# A nanobody against acireductone dioxygenase

The surface covered by this nanobody spans a helix, several strands and adjoining loops of acireductone dioxygenase from *Planoprotostelium fungivorum*. It mixes hydrophobic side chains with charged and polar groups. All structures and binding changes described here come from computation, not experiment.

Target sequence: MKAQFMKSGENVSKEQLEKLGVDSWILDADRWEEEGKLDQICKQRGYNYKDEVDSRKMPDLRSKLDNFLVEHIHDDEEIRFILEGGGYFDVRDAKSNSDDWIRITVEKGDMIVLPPGIYHRFLPDDNMFFHVMRLFQGEPVWTPHNRSELTDQRKARLEYVKKYVEAN

Starting nanobody: QVQLVESGGGLVQAGGSLRLSCAASRSDANLLLMGWYRQAPGKQRELVADITKNGRTNYADSVKGRFTIARDNAKNTAYLQMNSLKPEDTAVYYCNAISKDPDEVLLWGQGTQVTVSS

Computed backbone of the complex, before any changes:
Amino acid sequence: MKAQFMKSGENVSKEQLEKLGVDSWILDADRWEEEGKLDQICKQRGYNYKDEVDSRKMPDLRSKLDNFLVEHIHDDEEIRFILEGGGYFDVRDAKSNSDDWIRITVEKGDMIVLPPGIYHRFLPDDNMFFHVMRLFQGEPVWTPHNRSELTDQRKARLEYVKKYVEAN
Amino acid sequence: QVQLVESGGGLVQAGGSLRLSCAASRSDANLLLMGWYRQAPGKQRELVADITKNGRTNYADSVKGRFTIARDNAKNTAYLQMNSLKPEDTAVYYCNAISKDPDEVLLWGQGTQVTVSS
Repeated sequence: MKAQFMKSGENVSKEQLEKLGVDSWILDADRWEEEGKLDQICKQRGYNYKDEVDSRKMPDLRSKLDNFLVEHIHDDEEIRFILEGGGYFDVRDAKSNSDDWIRITVEKGDMIVLPPGIYHRFLPDDNMFFHVMRLFQGEPVWTPHNRSELTDQRKARLEYVKKYVEAN
Repeated sequence: QVQLVESGGGLVQAGGSLRLSCAASRSDANLLLMGWYRQAPGKQRELVADITKNGRTNYADSVKGRFTIARDNAKNTAYLQMNSLKPEDTAVYYCNAISKDPDEVLLWGQGTQVTVSS
């Protein structure tokens, strides 16, 4: 998994992403059940729901992509494990006043967790191919909240800002 | 910024052909997906065809076998060859693209009218 500032092209480390609330792991996408590392993460974090999304099997792919591409937040963690293919998670540099993006390139074996309230989007790669496991704590709520003045006032957004922007 | 410039629309008799073109204003733009939507009066916009950077195509069932999408990556230009046109193909055709540019990821053209007369 790689990350970089989009304006400068400078690399962003895993530790820098963790300061923004973004966690990641490298898992065995072909043998994750036998590896057991995913199960350990899920137990530690309370992820008890999972499903799969495969771009090759989505009849509404284009409509879904339009939604993924718009800058938004969720009230809950966004948890994705890349089984095949890849793409980009763009997240805002929380302390930037220049609308800069950090582009996180994900590929097979990457697991990523975006915190509640982080502004982000998802872009497919050149192959338009992603096969991902989605995880959730409890009953899944997939609803995005697009960037707006109203969204800026959501509890999840305000808590994100307090924890990761204002607290250094 | 990247703009999509459409051309090739017009009036054609049923059974005829048209070729639409959509050129990105910059040949160095990194466009992941290019395609065409259409909207007939009183109807919702619908996907017609799209093509990935590596040439994988997708077509609406209503146009399969009649329409062919192609793209020239060096020119950042997509082409829609429309054969065996029917009156129900009458619509405004919008070029669309997904870009890797962080400042503008979703691009739409201004639309070009295609009218198929009986």

Numbering is sequential along each chain, not by an antibody scheme. Each candidate is made from, and compared with, the best design so far, called the template. Mutations are always in the binder.

## Arg56 to Val, Ile98 to Leu and Pro102 to Val

Together these mutations are predicted to impair binding severely. In CDR2, Val56 cannot replace the hydrogen bonds from Arg56 to the backbone of target Asn127 and Met128. In CDR3, Leu98 keeps target Leu69 but exchanges Arg62 and Leu65 for Pro124. Val102 still meets target Met6, but loses proline's packing on Trp101 and its backbone hydrogen bonds to Trp101 and Arg121. Any of the three could contribute.

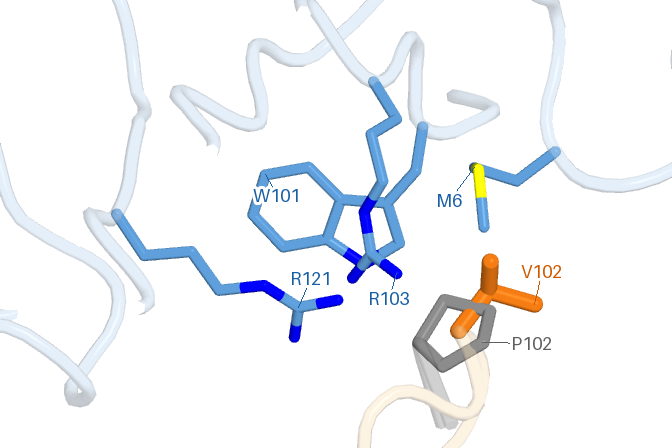
Pro102 to Val beside target Met6, Trp101, Arg103 and Arg121, with the old side chain gray, the new one orange and target residues blue. Throughout, dashed lines are the polar contacts of just the one model drawn; the text goes by what most predictions agree on, which may be fewer bonds.

## Leu106 to Val

Predicted binding is essentially unchanged. Leu106 of CDR3 only grazes Arg62, Asp66 and Leu69 on the target helix, while valine rests against Leu69. The starting design remains the template.

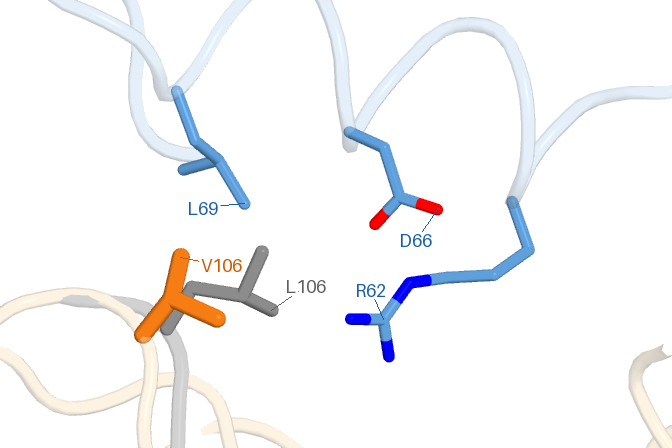
Leu106 to Val beside target Arg62, Asp66 and Leu69.

## Leu33 to Val, Arg56 to Pro and Asp101 to Lys

This candidate is predicted to impair binding. Val33 in CDR1 preserves packing against target Met128, and Lys101 gives up only a faint contact with target Arg121. Pro56, however, has no donor for the hydrogen bonds Arg56 makes to the target backbone. That loss is a plausible cause, though not an isolated one, and binder Pro102 also stops packing against target Trp101.

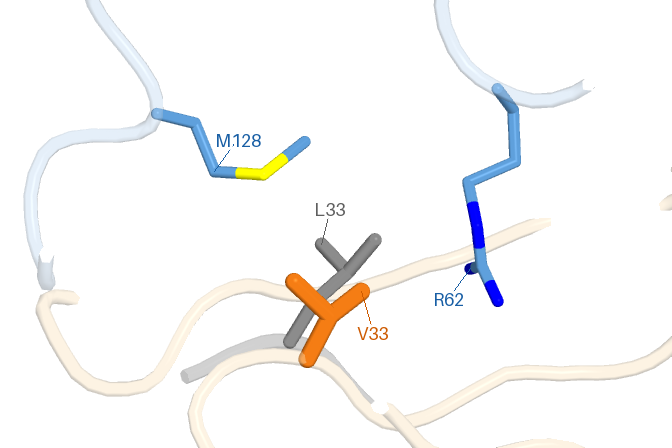
Leu33 to Val beside target Arg62 and Met128.

## Pro102 to Phe

Phenylalanine alone is predicted to impair binding. It merely brushes target Met6 and Arg121, and both backbone hydrogen bonds at this position disappear. Proline's ring restricts the backbone, so it probably holds CDR3 in a shape that presents those bonds.

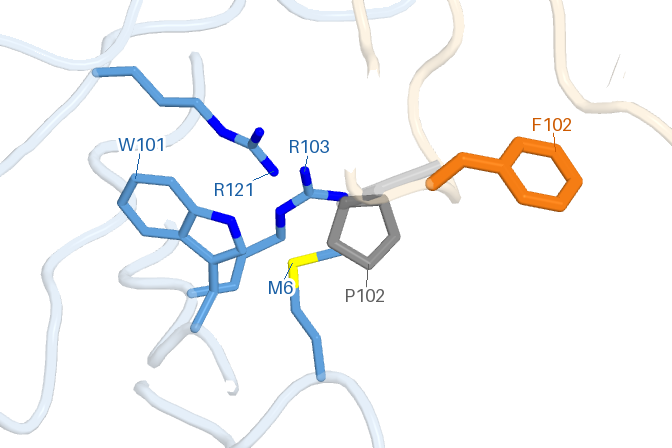
Pro102 to Phe beside target Met6, Trp101, Arg103 and Arg121.

## Ile98 to Thr

A severe impairment of binding is predicted for this mutation, and the nanobody can no longer be placed reliably on the target. Ile98 lies against Arg62, Leu65 and Leu69 of the target helix. Threonine is also branched at the beta carbon but is smaller and polar, which suggests that the site needs hydrophobic bulk.

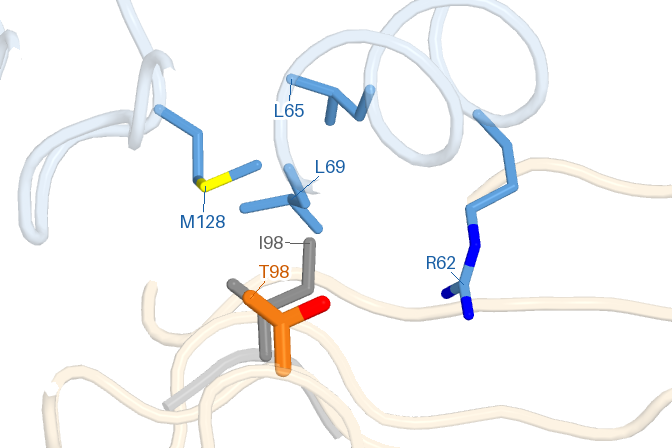
Ile98 to Thr with target Arg62, Leu65, Leu69 and Met128.

## Val105 to Ile

This mutation is predicted to leave binding much as it is. Isoleucine keeps the CDR3 contacts with target Leu69 and Leu123 and also reaches Arg121. The extra carbon seems to fit without benefit, and valine is retained.

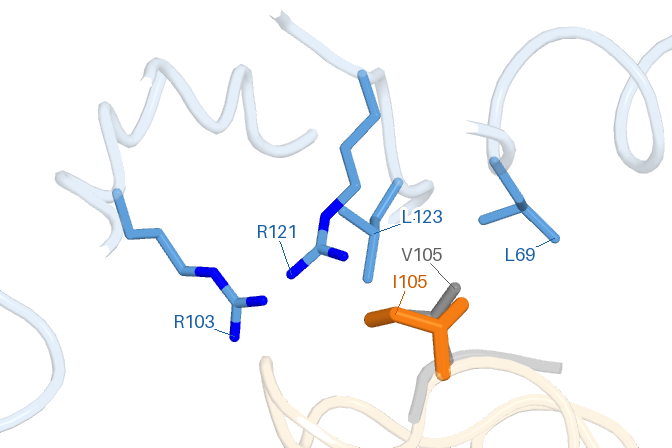
Val105 to Ile beside target Leu69, Arg103, Arg121 and Leu123.

## Pro102 to Leu

Leucine is predicted to impair binding. Like phenylalanine, it barely reaches target Met6 and Arg121 and loses both backbone hydrogen bonds. New salt bridges, from binder Asp101 to target Arg103 and binder Asp103 to target Lys7, do not compensate. Hydrophobicity alone apparently cannot replace proline.

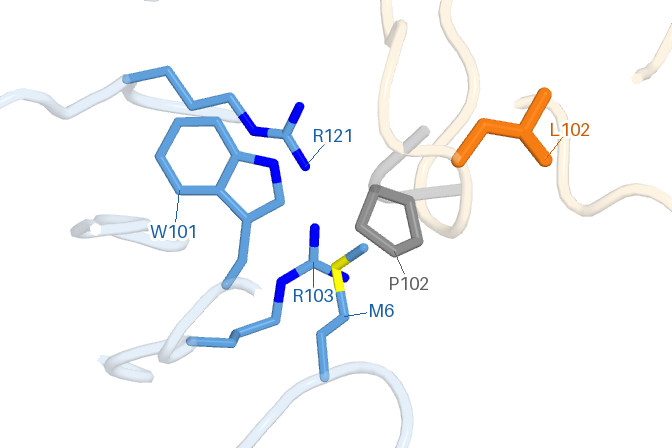
Pro102 to Leu beside target Met6, Trp101, Arg103 and Arg121.

## Asn54 to Ser, Ser99 to Trp and Pro102 to Phe

The combination is predicted to impair binding greatly, and its position on the target is uncertain. In the template, Asn54 of CDR2 hydrogen-bonds to target Asn127, and Ser99 of CDR3 lightly touches target Leu123. Phe102 alone costs less, so the shorter Ser54, the bulky Trp99 or both probably add to the damage.

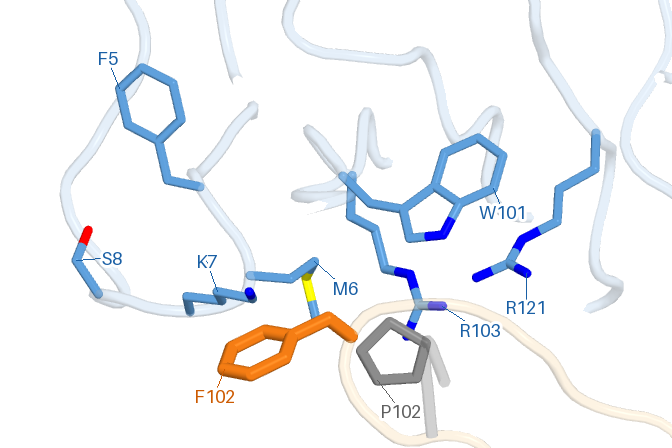
Pro102 to Phe, laid onto the earlier design's pose, with target Phe5, Met6, Lys7, Ser8, Trp101, Arg103 and Arg121.

## Ile98 to Leu, Asp101 to Glu and Pro102 to Gly

These three mutations are predicted to impair binding. Leu98 again trades target Arg62 and Leu65 for Pro124, and Glu101 only skims target Met6. Gly102 keeps the backbone hydrogen bond to target Arg121, but loses the one to Trp101 and all of proline's packing. Binder Leu33 and Thr52 also stop packing against target Met128. Glycine's flexibility may matter, but its share cannot be separated.

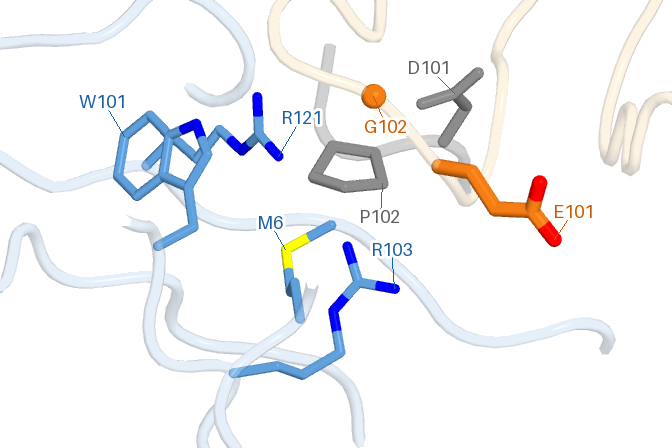
Pro102 to Gly and Asp101 to Glu beside target Met6, Trp101, Arg103 and Arg121.

## Leu32 to Asn

Little change in binding is predicted. Leu32 of CDR1 lies against target Pro124 and Asp126, whereas asparagine hydrogen-bonds to the backbone of Pro124 and Asp125. Binder Lys100 meanwhile loses its hydrogen bond to target Tyr88. The exchanges appear to balance, and the template keeps leucine.

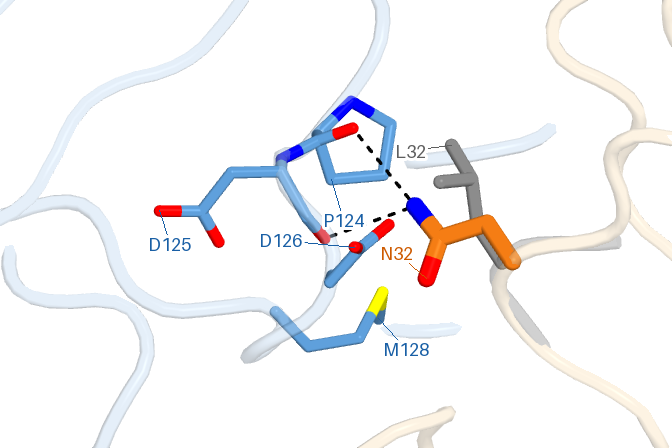
Leu32 to Asn beside target Pro124, Asp125, Asp126 and Met128.

## Lys53 to Arg

Arginine makes no appreciable difference to predicted binding. It turns a marginal CDR2 contact with target Asp126 into a salt bridge, but such pairs can yield little because both charges must shed water. The starting design is still the template.

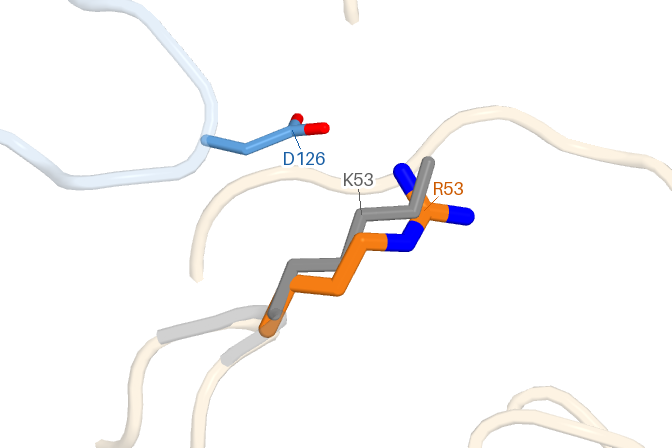
Lys53 to Arg beside target Asp126.

## Thr52 to Ile, Asp103 to Glu and Leu106 to Lys

This candidate is predicted to improve binding and becomes the template. Ile52 replaces a hydroxyl with hydrocarbon and packs against target Asn127 as well as Met128. Glu103 just reaches target Lys7 and Trp101, where aspartate has no stable contact. Lys106 suits the mixed face of the target helix, pairing its charge with Asp66 while its aliphatic stem lies against Leu69.

Salt bridges also form from binder Asp50 to target Arg62 and binder Lys53 to target Asp126, while binder Tyr37 and Ile98 lose their contacts with Arg62. No single mutation can be credited.

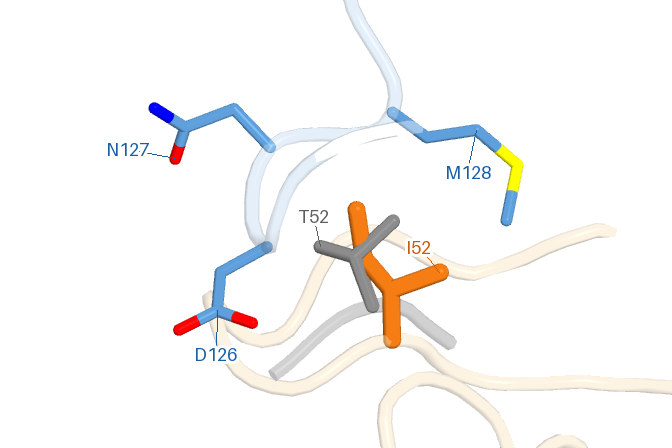
Thr52 to Ile beside target Asp126, Asn127 and Met128.

## Leu32 to Ile

Isoleucine is predicted to improve binding further and is carried into the template. It keeps the packing against target Pro124 but drops that against Asp126, so the contacts do not readily explain the gain. Branching at the beta carbon may favor a suitable CDR1 conformation.

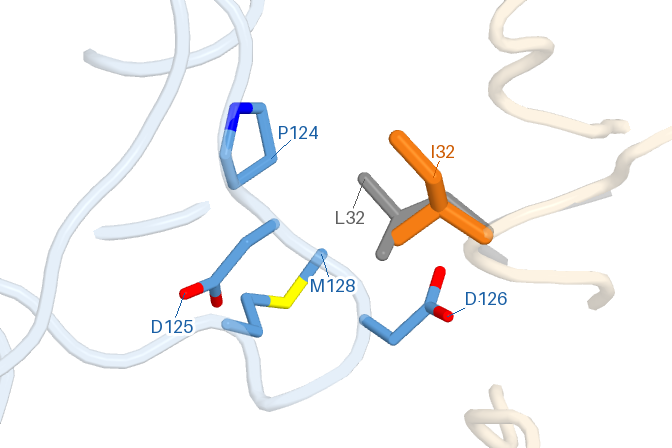
Leu32 to Ile beside target Pro124, Asp125, Asp126 and Met128.

## Ile32 to Val

Predicted binding holds steady with valine. Its packing shifts from target Pro124 to Asp125, consistent with a compact, branched shape mattering more than any one contact. Ile32 stays in the template.

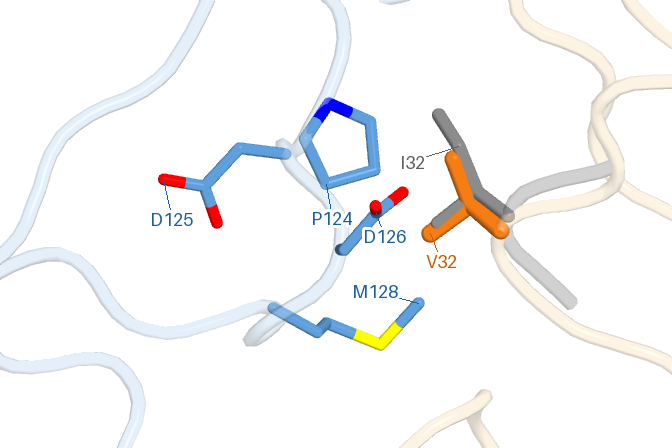
Ile32 to Val beside target Pro124, Asp125, Asp126 and Met128.

## Ile32 to Trp

Tryptophan is predicted to impair binding sharply. It packs against target Leu65, Leu123, Pro124, Asp126 and Met128 and hydrogen-bonds to the backbone of Asp125. Yet binder Leu33 loses its packing on target Met128, Lys53 its salt bridge to Asp126, and Lys100 its hydrogen bond to Tyr88. The large ring probably makes its contacts by displacing the rest of the interface.

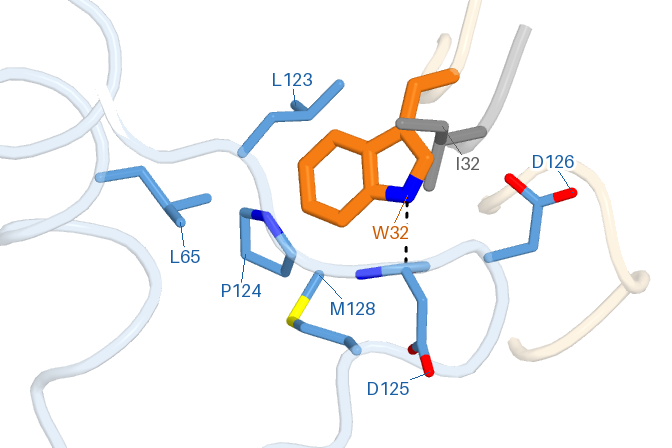
Ile32 to Trp among target Leu65, Leu123, Pro124, Asp125, Asp126 and Met128.

## Val105 to Ala

Shortening this side chain is predicted to impair binding. Valine packs against target Leu69 and Leu123, whereas alanine scarcely reaches Leu69 and Arg121. Binder Pro102 also loses its backbone hydrogen bond to target Arg121. Since isoleucine is tolerated, the site seems to need at least valine's bulk.

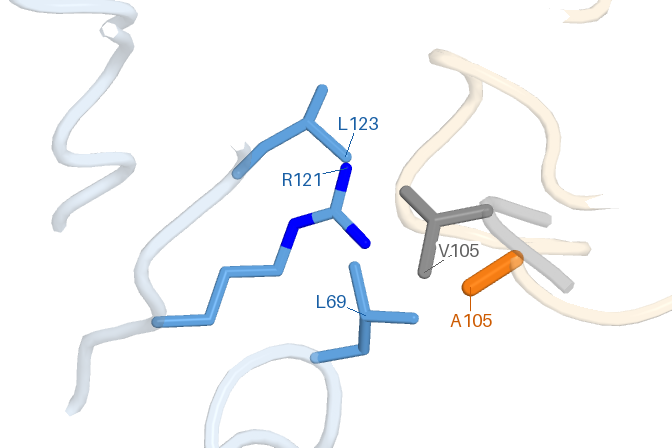
Val105 to Ala beside target Leu69, Arg121 and Leu123.

## Pro102 to Ser

Serine, too, is predicted to impair binding. Only a glancing contact with target Arg121 remains of proline's packing and backbone hydrogen bonds. That small and large replacements alike fall short points to proline's backbone geometry and fit.

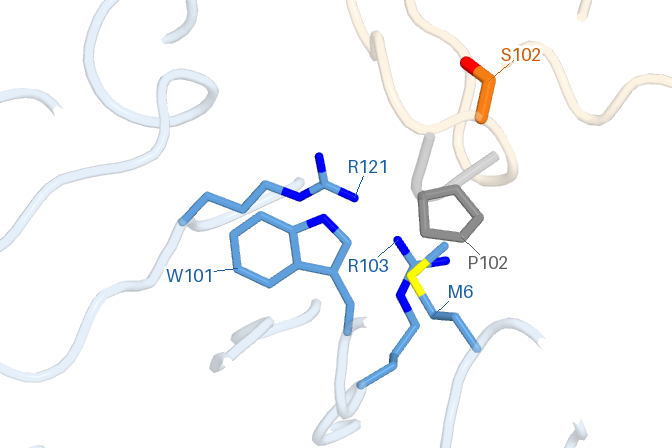
Pro102 to Ser beside target Met6, Trp101, Arg103 and Arg121.

## The resulting design

The best design combines Leu32 to Ile, Thr52 to Ile, Asp103 to Glu and Leu106 to Lys. Together these are predicted to improve binding greatly over the start, with a confidently modelled interface.

Final nanobody: QVQLVESGGGLVQAGGSLRLSCAASRSDANLILMGWYRQAPGKQRELVADIIKNGRTNYADSVKGRFTIARDNAKNTAYLQMNSLKPEDTAVYYCNAISKDPEEVKLWGQGTQVTVSS

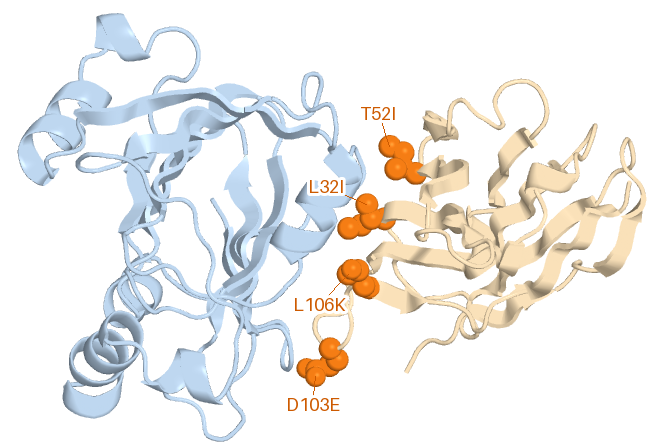
The final complex, with the target pale blue, the binder pale orange and side chains that differ from the start shown as orange spheres.

## What the target wants from a binder

In CDR3, the predictions favor Pro102 against target Met6 and Trp101, with backbone hydrogen bonds to Trp101 and Arg121. They also favor hydrophobic bulk around target Leu69, supplied by Ile98 and by valine or isoleucine at binder position 105. In CDR1, they favor isoleucine or valine at position 32, beside the target's Pro124 loop.

The best design also covers target Met128 with Leu33 and Ile52, and binds the backbone of that loop through Arg56. Its charges complement the target's: binder Asp50 pairs with Arg62, Lys106 with Asp66, and Lys53 and Lys100 with Asp126. Support for these is less direct, since none is shown to help on its own.

The predictions disfavor replacing binder Pro102, placing threonine at 98 or alanine at 105, and crowding position 32 with tryptophan. Both candidates lacking Arg56 also fare worse, though alongside other mutations. An added contact is no guarantee of better predicted binding, especially when it displaces existing ones.